Side-chain swaps in a nanobody against a Leuconostoc bacteriocin immunity protein

The target, a bacteriocin immunity protein from Leuconostoc: MNRKKTQFWQMVNEIATDSSSDISRQEREILAHANQNMEHGIDDIKVAEDLKYKLSEQFITQGRLSATLVPIQSELLRLYLGYGRRDNISL

The starting nanobody, numbered sequentially along its chain: QVQLVESGGGLVQAGGSLRLSCAASGFTLGIDFMAWYRQAPGKEREWVAAIDLIFGLTKYADSVKGRFTISRDNAKNTVYLQMNSLKPEDTAVYYCYVVLDKEYWGQGTQVTVSA

In silico complex, binder last:
């Protein structure tokens, strides 16, 4: 796992475990689940895909995502689910 | 810089249809979340519909369910709101909302539905 991916999972852990993070209970549970899977040695690509799906469900259900999580969803796309050209190719 | 271009608003009689467009440009990462909000005079801005562009998930506010359809153009970073069976209660400024590195709002397009 490269340095940028390692830093990403550290950020996820910091946000999930810091009680002062400005996120909802459901958002915290989503991040905590991803942390548990990473700690249990589940493949990081699979954990990232599951995390992205849960964040997408949260956004769709609430109509928004907490500002604290915006960098997480952006970095998931960049590191695991594609890069800037992916959407251009599909369009 | 990120820009959102909304279009398709106008004046229409009750029972009519309009199609709103929101095109996003000026970014290097693909858009992930887009939504439509609306604000009637004297009221709070309310969520109308949302789409997740990675998985294709959609959801609608109860007040528009069955009448409005959110969709996307795979050839462009453009999202549409097809509004059918319009009612005077749908009169509002409609805003595009995009999440990238931060939250972005369009300037709005007026929809006016006359009785």
């Amino acid at each position: 796992m490269n340095r940028k991916k390692t830093q990403f999972w550290q950020m996820v852990n910091e946000i999930a475990t810091d009680s002062s993070s400005d996120i909802s209970r459901q958002e915290r549970e989503i991040l905590a689940h991803a942390n548990q899977n990473m700690e249990h040695g589940i493949d990081d690509i699979k954990v990232a895909e599951d995390l992205k799906y849960k964040l997408s469900e949260q956004f769709i259900t609430q109509g928004r995502l907490s500002a604290t999580l915006v960098p997480i969803q952006s970095e998931l796309l960049r590191l695991y689910l594609g890069y800037g050209r992916r959407d251009n190719i599909s369009l | 810089q990120v820009q959102l271009v909304e279009s398709g608003g106008g004046l229409v009689q009750a029972g009519g249809s309009l199609r709103l467009s929101c095109a996003a440009s000026g970014f290097t990462l693909g858009i992930d979340f887009m939504a439509w909000y609306r604000q009637a005079p004297g009221k709070e801005r309310e969520w109308v519909a949302a789409i997740d562009l990675i998985f294709g998930l959609t959801k609608y506010a109860d007040s528009v369910k069955g009448r409005f359809t959110i969709s996307r153009d795979n050839a462009k970073n453009t999202v549409y709101l097809q509004m059918n069976s319009l009612k005077p209660e749908d009169t509002a400024v409609y805003y595009c909302y995009v999440v990238l590195d931060k939250e972005y709002w369009g300037q709005g397009t007026q929809v006016t539905v006359s009785a």

Every structure and outcome here is a computer prediction of the interface, not a laboratory measurement.

Trial 1. F55L replaces the binder's Phe55, in CDR2, which rests against target Lys52, Tyr53 and Ser56. If the swap goes ahead, the starting design is predicted to be outperformed as a binder. Leu55 keeps Lys52 and Tyr53 but leaves Ser56. The binder's Leu57 also loses target Ser56 and Glu57, and its Leu100 loses a backbone hydrogen bond to target Ser74. These losses do not explain the gain, though leucine may simply fit more easily. The variant becomes the working design.

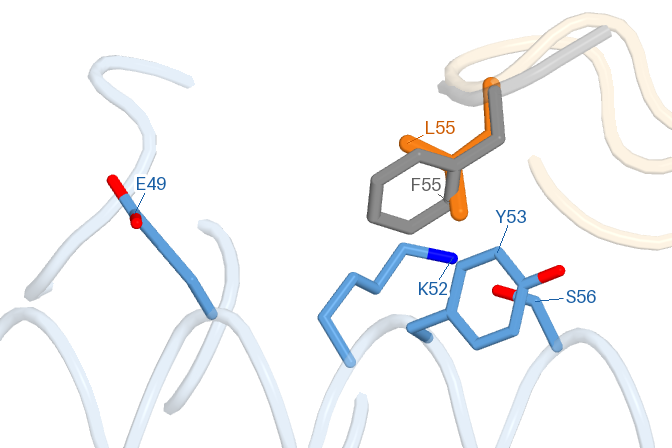
F55L beside target Lys52, Tyr53 and Ser56, with the old side chain in gray, the new one in orange and target residues in blue. Throughout, dashed lines are the polar contacts of just the one model drawn; the discussion ignores those that don't recur across predictions.

Trial 2. F33I changes the binder's Phe33, in CDR1, whose ring lies against target Ser56, Phe59, Leu65 and Gln73. With F33I, the binder is predicted to hold the target far less firmly, and the swap is dropped. The complex cannot be modelled reliably. Isoleucine is also hydrophobic, but it probably cannot fill the space that a broad, flat ring occupies.

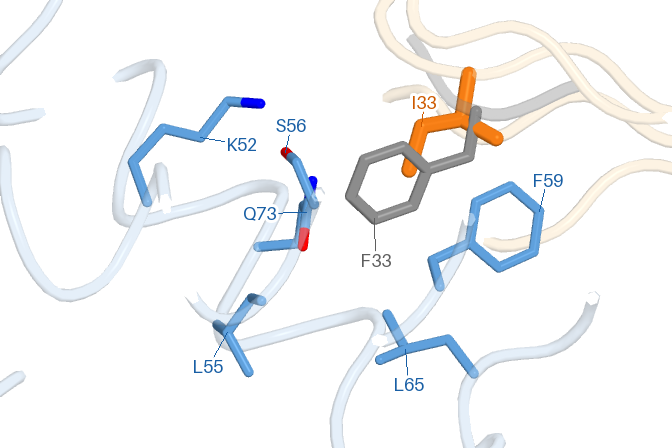
F33I with target Ser56, Phe59, Leu65 and Gln73.

Trial 3. D32P replaces the binder's Asp32, in CDR1, which forms a salt bridge with target Lys52, hydrogen-bonds to Gln73 and touches Leu77. Computationally, the variant binds unfavorably compared with the working design, which stays. No dependable binding arrangement emerges. Proline can make neither polar interaction and also constrains the backbone, and either effect could be responsible.

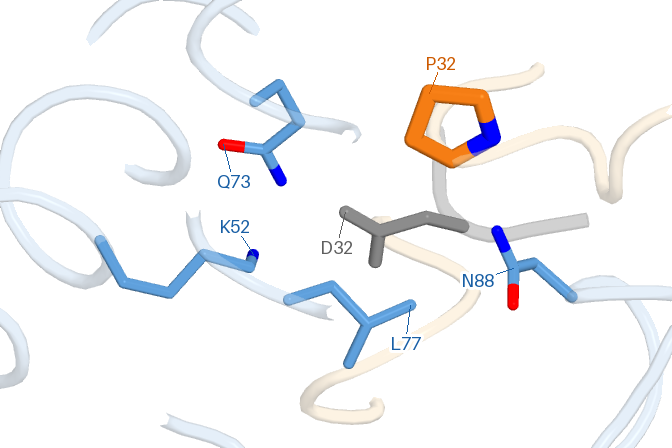
D32P near target Lys52, Gln73 and Leu77.

Trial 4. D52L alters the binder's Asp52, in CDR2, which forms its own salt bridge with target Lys52 and sits against Ser56, hydrogen-bonding to it. The predicted verdict is strongly detrimental, so Asp52 stays. The variant's position on the target is uncertain. Leucine has roughly the shape of aspartate but no charge, so it likely leaves the lysine and serine short of a polar partner.

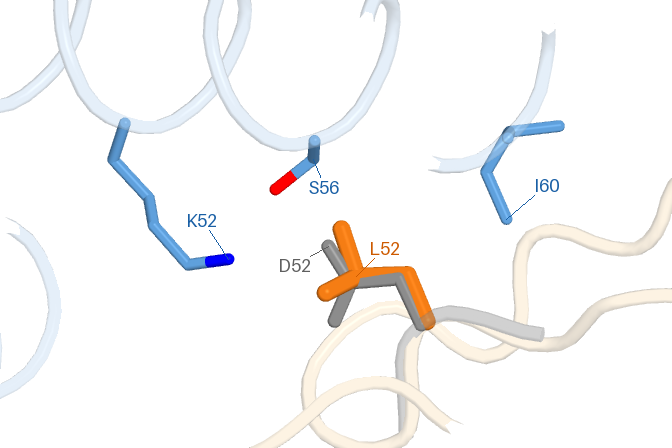
D52L laid onto the earlier design's pose, with target Lys52, Ser56 and Ile60.

Trial 5. L57V shortens the binder's Leu57, a CDR2 residue in contact with target Ile60. If the swap is made, the working design is expected to remain by far the better binder, so it is declined. The prediction gives no trustworthy placement. Valine is shorter and branches next to the backbone, so it may fail to reach the target helix or may disturb CDR2.

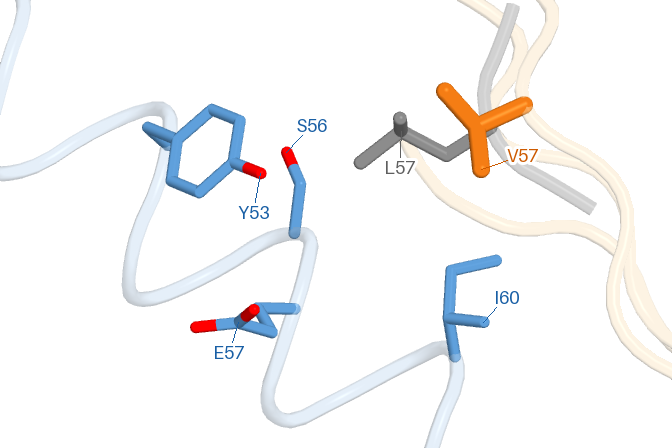
L57V laid onto the earlier design's pose, with target Tyr53, Ser56, Glu57 and Ile60.

Trial 6. L55I puts an isomer in place of the binder's Leu55, which leans on target Lys52 and Tyr53. With L55I, the modelled binder holds the target less firmly, and leucine is retained. Ile55 keeps Tyr53 but trades Lys52 for Ser56, and a salt bridge from binder Glu103 to target Arg64 disappears. Since leucine does better than both isoleucine and phenylalanine, shape probably matters here more than hydrophobicity alone.

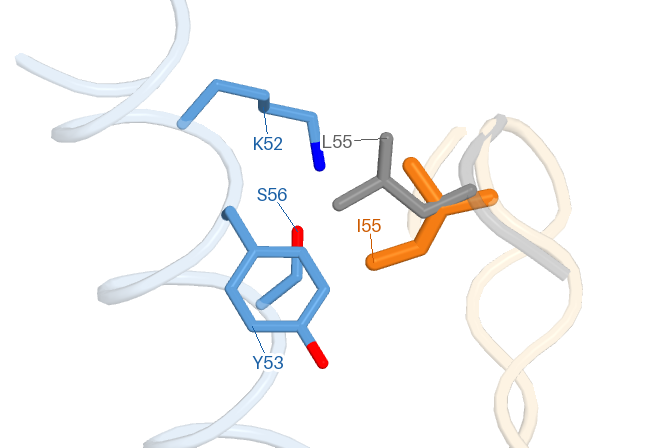
L55I with target Lys52, Tyr53 and Ser56.

Trial 7. G26S/F27R/Y97V changes the binder's Gly26 and Phe27, CDR1 residues with no consistent target contact, and Tyr97, which lies against target Phe59 and Arg64 from CDR3. In the computation, the variant binds less well than the working design and is set aside. None of the new residues engages the target consistently, although binder Lys59 gains a contact with target Thr61. Losing the ring at 97 is a plausible cause, but the CDR1 swaps could contribute.

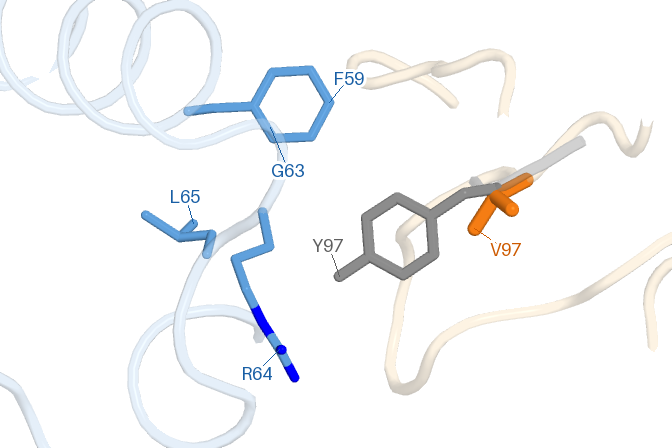
Y97V with target Phe59, Gly63, Arg64 and Leu65.

Trial 8. F33Y/L55S/L100Q makes the binder more polar. Phe33 contacts target Ser56, Phe59, Leu65 and Gln73, Leu55 contacts Lys52 and Tyr53, and Leu100 in CDR3 only grazes Val70 and Ser74. The predicted effect is severely detrimental, and none of the swaps is kept. The model finds no convincing way to dock the variant. Weaker hydrophobic packing is a reasonable guess, but no single swap can be blamed.

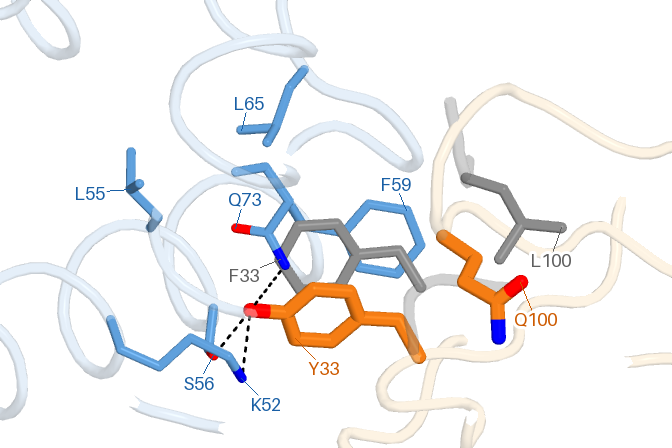
F33Y and L100Q, with target Ser56, Phe59, Leu65 and Gln73.

Trial 9. M34V replaces the binder's Met34, in CDR1, which only brushes target Phe59. If this swap goes ahead, the working design is predicted to be surpassed, so Val34 is carried forward. It touches Phe59 just as lightly, and the contacts offer no explanation. This position usually faces the nanobody's core, where valine might steady the strand that presents Phe33.

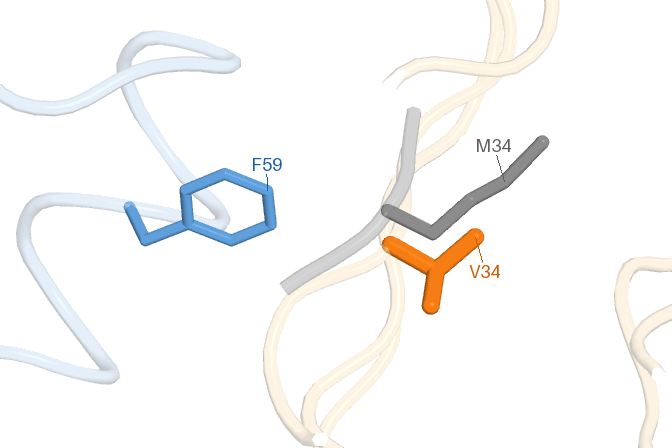
M34V near target Phe59.

Trial 10. T58I changes the binder's Thr58, in CDR2, which has only marginal contact with target Ile60. With T58I, the binder is expected to hold the target more firmly, and the swap joins the working design. Ile58 remains just as marginal. Any benefit is probably indirect, perhaps through support for the neighboring binder residues Leu57 and Lys59.

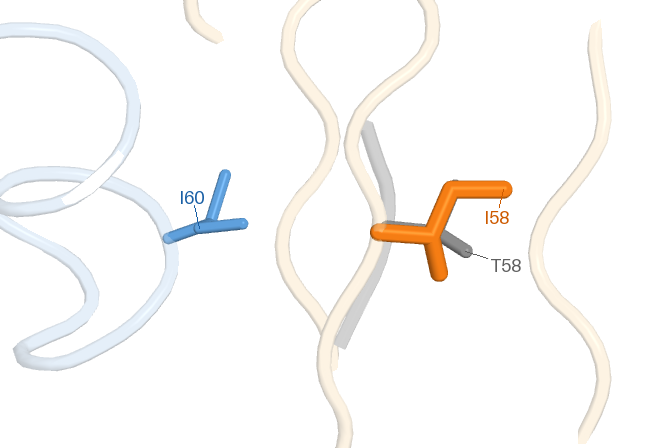
T58I near target Ile60.

Trial 11. G30K/F33K/I51F alters both CDR1 and CDR2. The binder's Gly30 skims target Tyr83 and Ile89, and Ile51 skims Phe59 and Ile60. Phe33 now lies against target Leu55 as well as Ser56, Phe59, Leu65 and Gln73. Computationally, the variant binds much less favorably than the working design and is discarded. Lys33 keeps these neighbors except Leu55 and hydrogen-bonds to Gln73, while Lys30 and Phe51 hardly reach the target. Binder Leu55 gains target Ser56, but Leu29 loses Tyr83, and Asp32 loses its bonds to Lys52 and Gln73. Added positive charge near target Lys52 may be disruptive, though the swaps are not separated.

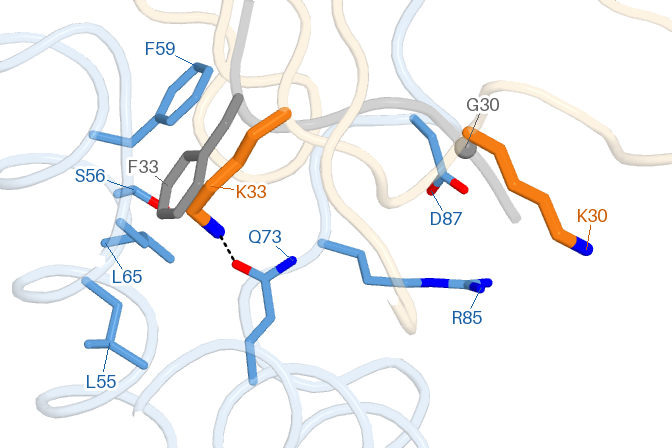
F33K and G30K, with target Phe59, Gln73, Arg85 and Asp87.

Trial 12. Y97F removes the hydroxyl from the binder's Tyr97, which contacts target Phe59 and Arg64. The computed verdict is highly detrimental, and tyrosine stays. The variant cannot be placed reliably, so a ring alone appears insufficient. The hydroxyl may suit the polar backbone of the nearby target loop, but Tyr97 shows no hydrogen bond to the target in the working design, and its contacts do not account for so large a loss.

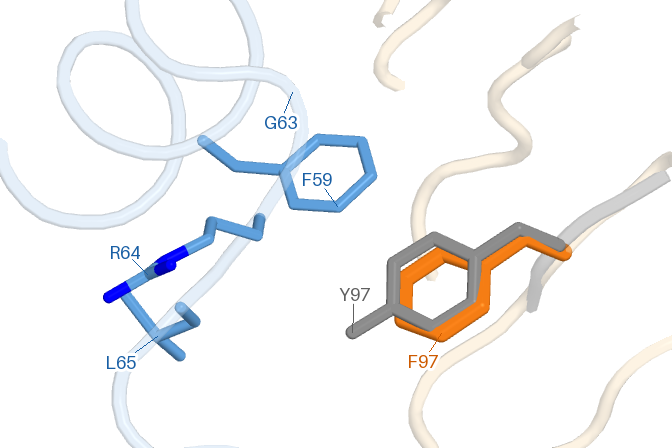
Y97F laid onto the earlier design's pose, with target Phe59, Gly63, Arg64 and Leu65.

Trial 13. F27Y/F33Y/L55F adds hydroxyls to the binder's Phe27, which has no regular target contact, and Phe33, in its site around target Phe59. It also restores a ring in place of Leu55, beside target Lys52 and Tyr53. If these swaps are made, the working design is predicted to remain the better binder, so they are left out. Tyr27 makes no lasting contact, and Phe55 keeps the same partners. Tyr33 loses target Leu55 but hydrogen-bonds to Lys52 and Ser56. Elsewhere, binder Leu57 gains target Glu57, Glu103 forms a salt bridge with Arg64, and Val99 loses Phe59. Reversing the swap from trial 1 could explain the decline, so Tyr33 cannot be judged alone.

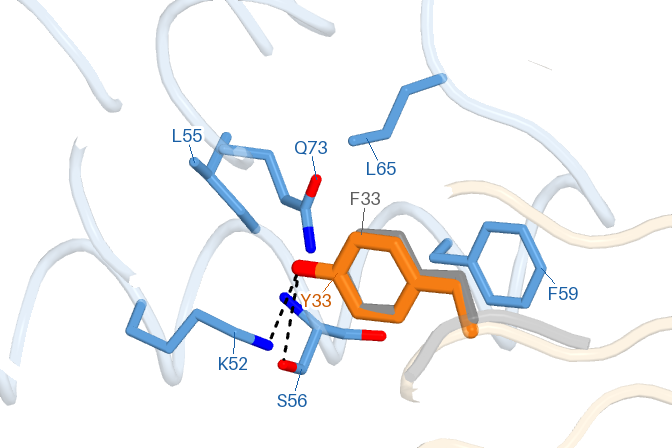
F33Y with target Lys52, Ser56, Phe59 and Gln73.

Trial 14. D52S puts a small polar residue in place of the binder's Asp52, the partner of target Lys52 and Ser56. With D52S, the predicted hold on the target is far weaker, and the working design is unchanged. No credible complex emerges. Serine can hydrogen-bond but cannot form a salt bridge, so together with D52L this suggests that the negative charge is what matters.

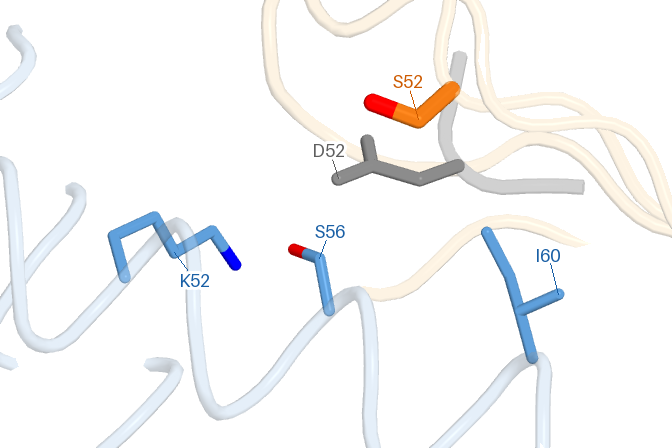
D52S with target Lys52, Ser56 and Ile60.

Trial 15. K102R exchanges the binder's Lys102, in CDR3, which makes glancing contact with target Val70. Computationally, the variant binds comparably to the working design, which keeps its lysine. Arg102 meets Val70 just as faintly. A swap that preserves charge at the edge of the interface probably has little to alter.

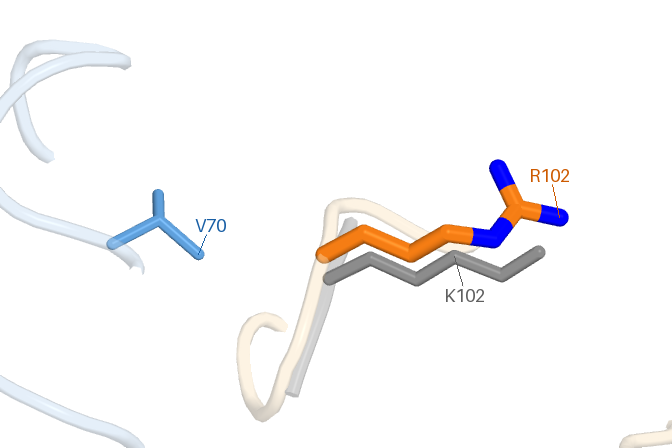
K102R near target Val70.

Trial 16. F33H substitutes a smaller, polar ring for the binder's Phe33, which contacts target Leu55, Ser56, Phe59, Leu65 and Gln73. The swap is predicted to be very detrimental and is not adopted. His33 hydrogen-bonds to Lys52 and Gln73 and keeps Phe59, but loses Leu55, Ser56 and Leu65. Binder Leu29 and Val99 also lose target Tyr83 and Phe59, respectively, while Glu103 gains the Arg64 salt bridge. New polar bonds apparently cannot make up for a well-filled hydrophobic site.

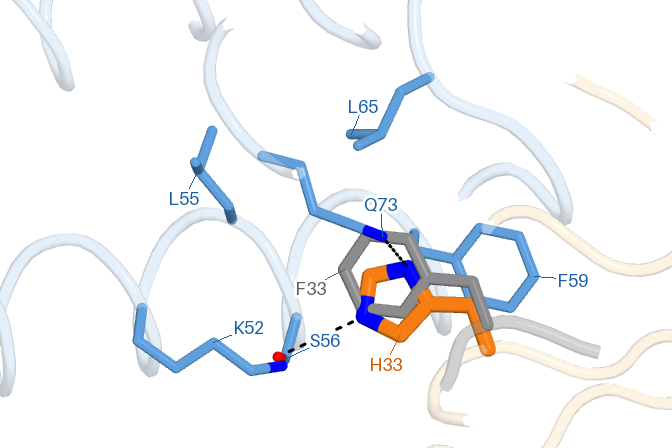
F33H with target Lys52, Phe59, Leu65 and Gln73.

Trial 17. L29A/I58L/L100T makes a swap in each CDR. The binder's Leu29 rests on target Arg78 and Tyr83, Ile58 grazes Ile60, and Leu100 grazes Val70, Ser74 and Leu77. If the swaps go ahead, the working design is expected to be outperformed, so all three are carried forward. Ala29 only brushes Gly84, Leu58 still grazes Ile60, and Thr100 lightly meets Val70 and Ser74. Binder Phe33 loses target Leu55, Leu57 loses Ile60, and Val99 loses Phe59. These contacts do not explain the gain. Smaller side chains might make room for the target's C-terminal tail, but no swap can be credited alone.

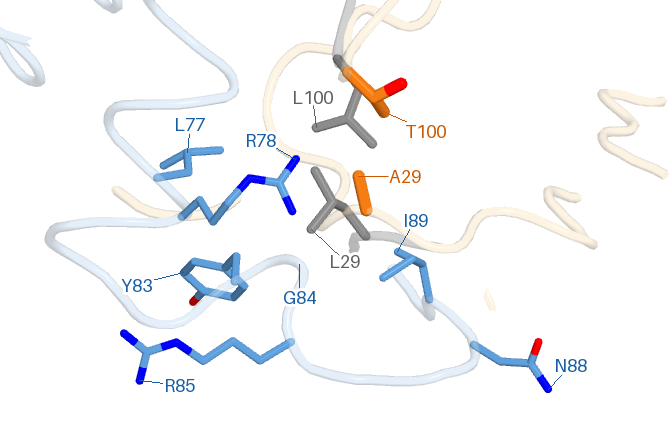
L29A and L100T, with target Leu77, Arg78, Tyr83 and Gly84.

Trial 18. E103I replaces the binder's Glu103, in CDR3, which lies against target Val70. With E103I, the binder is predicted to hold the target about as firmly, and glutamate stays. Ile103 keeps Val70 and adds Ala67, while binder Phe33 regains target Leu55 and Tyr97 hydrogen-bonds to the backbone of Leu65. The added contacts bring no clear benefit, and the charge at 103 appears dispensable.

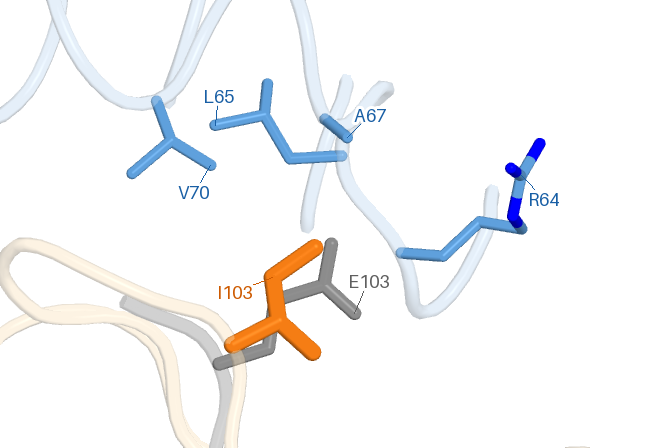
E103I with target Arg64, Leu65, Ala67 and Val70.

The best design overall comes from trial 17. It differs from the start by L29A/M34V/F55L/T58L/L100T and is predicted to bind far better, with a confidently modelled interface.

Its sequence: QVQLVESGGGLVQAGGSLRLSCAASGFTAGIDFVAWYRQAPGKEREWVAAIDLILGLLKYADSVKGRFTISRDNAKNTVYLQMNSLKPEDTAVYYCYVVTDKEYWGQGTQVTVSA

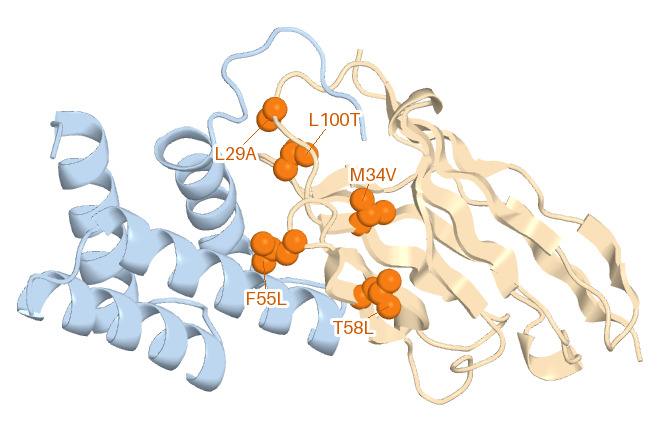
The final complex, with the target in pale blue, the binder in pale orange and the side chains that differ from the start as orange spheres.

Against this target, the predictions favor a hydrophobic center flanked by acidic side chains. The binder's Phe33 fills the site formed by target Ser56, Phe59, Leu65 and Gln73, and its Tyr97 lies against Phe59 and Arg64. The binder's Asp32 and Asp52 both pair with target Lys52 and hydrogen-bond to Gln73 and Ser56, respectively. Leucine is preferred at binder positions 55 and 57, beside target Tyr53. Away from the center, the predictions favor valine at 34 and a hydrophobic residue at 58, and they tolerate arginine at 102 or isoleucine at 103.

In the final model, the target's tail also joins the interface. Its Ile89 forms a backbone hydrogen bond with binder Phe27, and its Leu91 nestles among binder Ala24, Ile31, Leu53, Asn74 and Val79, although no trial isolates the value of these contacts.

The predictions argue against replacing the ring at 33 with an aliphatic or small polar side chain, removing either aspartate, taking the hydroxyl off Tyr97, or putting isoleucine at 55 or valine at 57. They favor preserving the fit of these central residues over adding contacts for their own sake.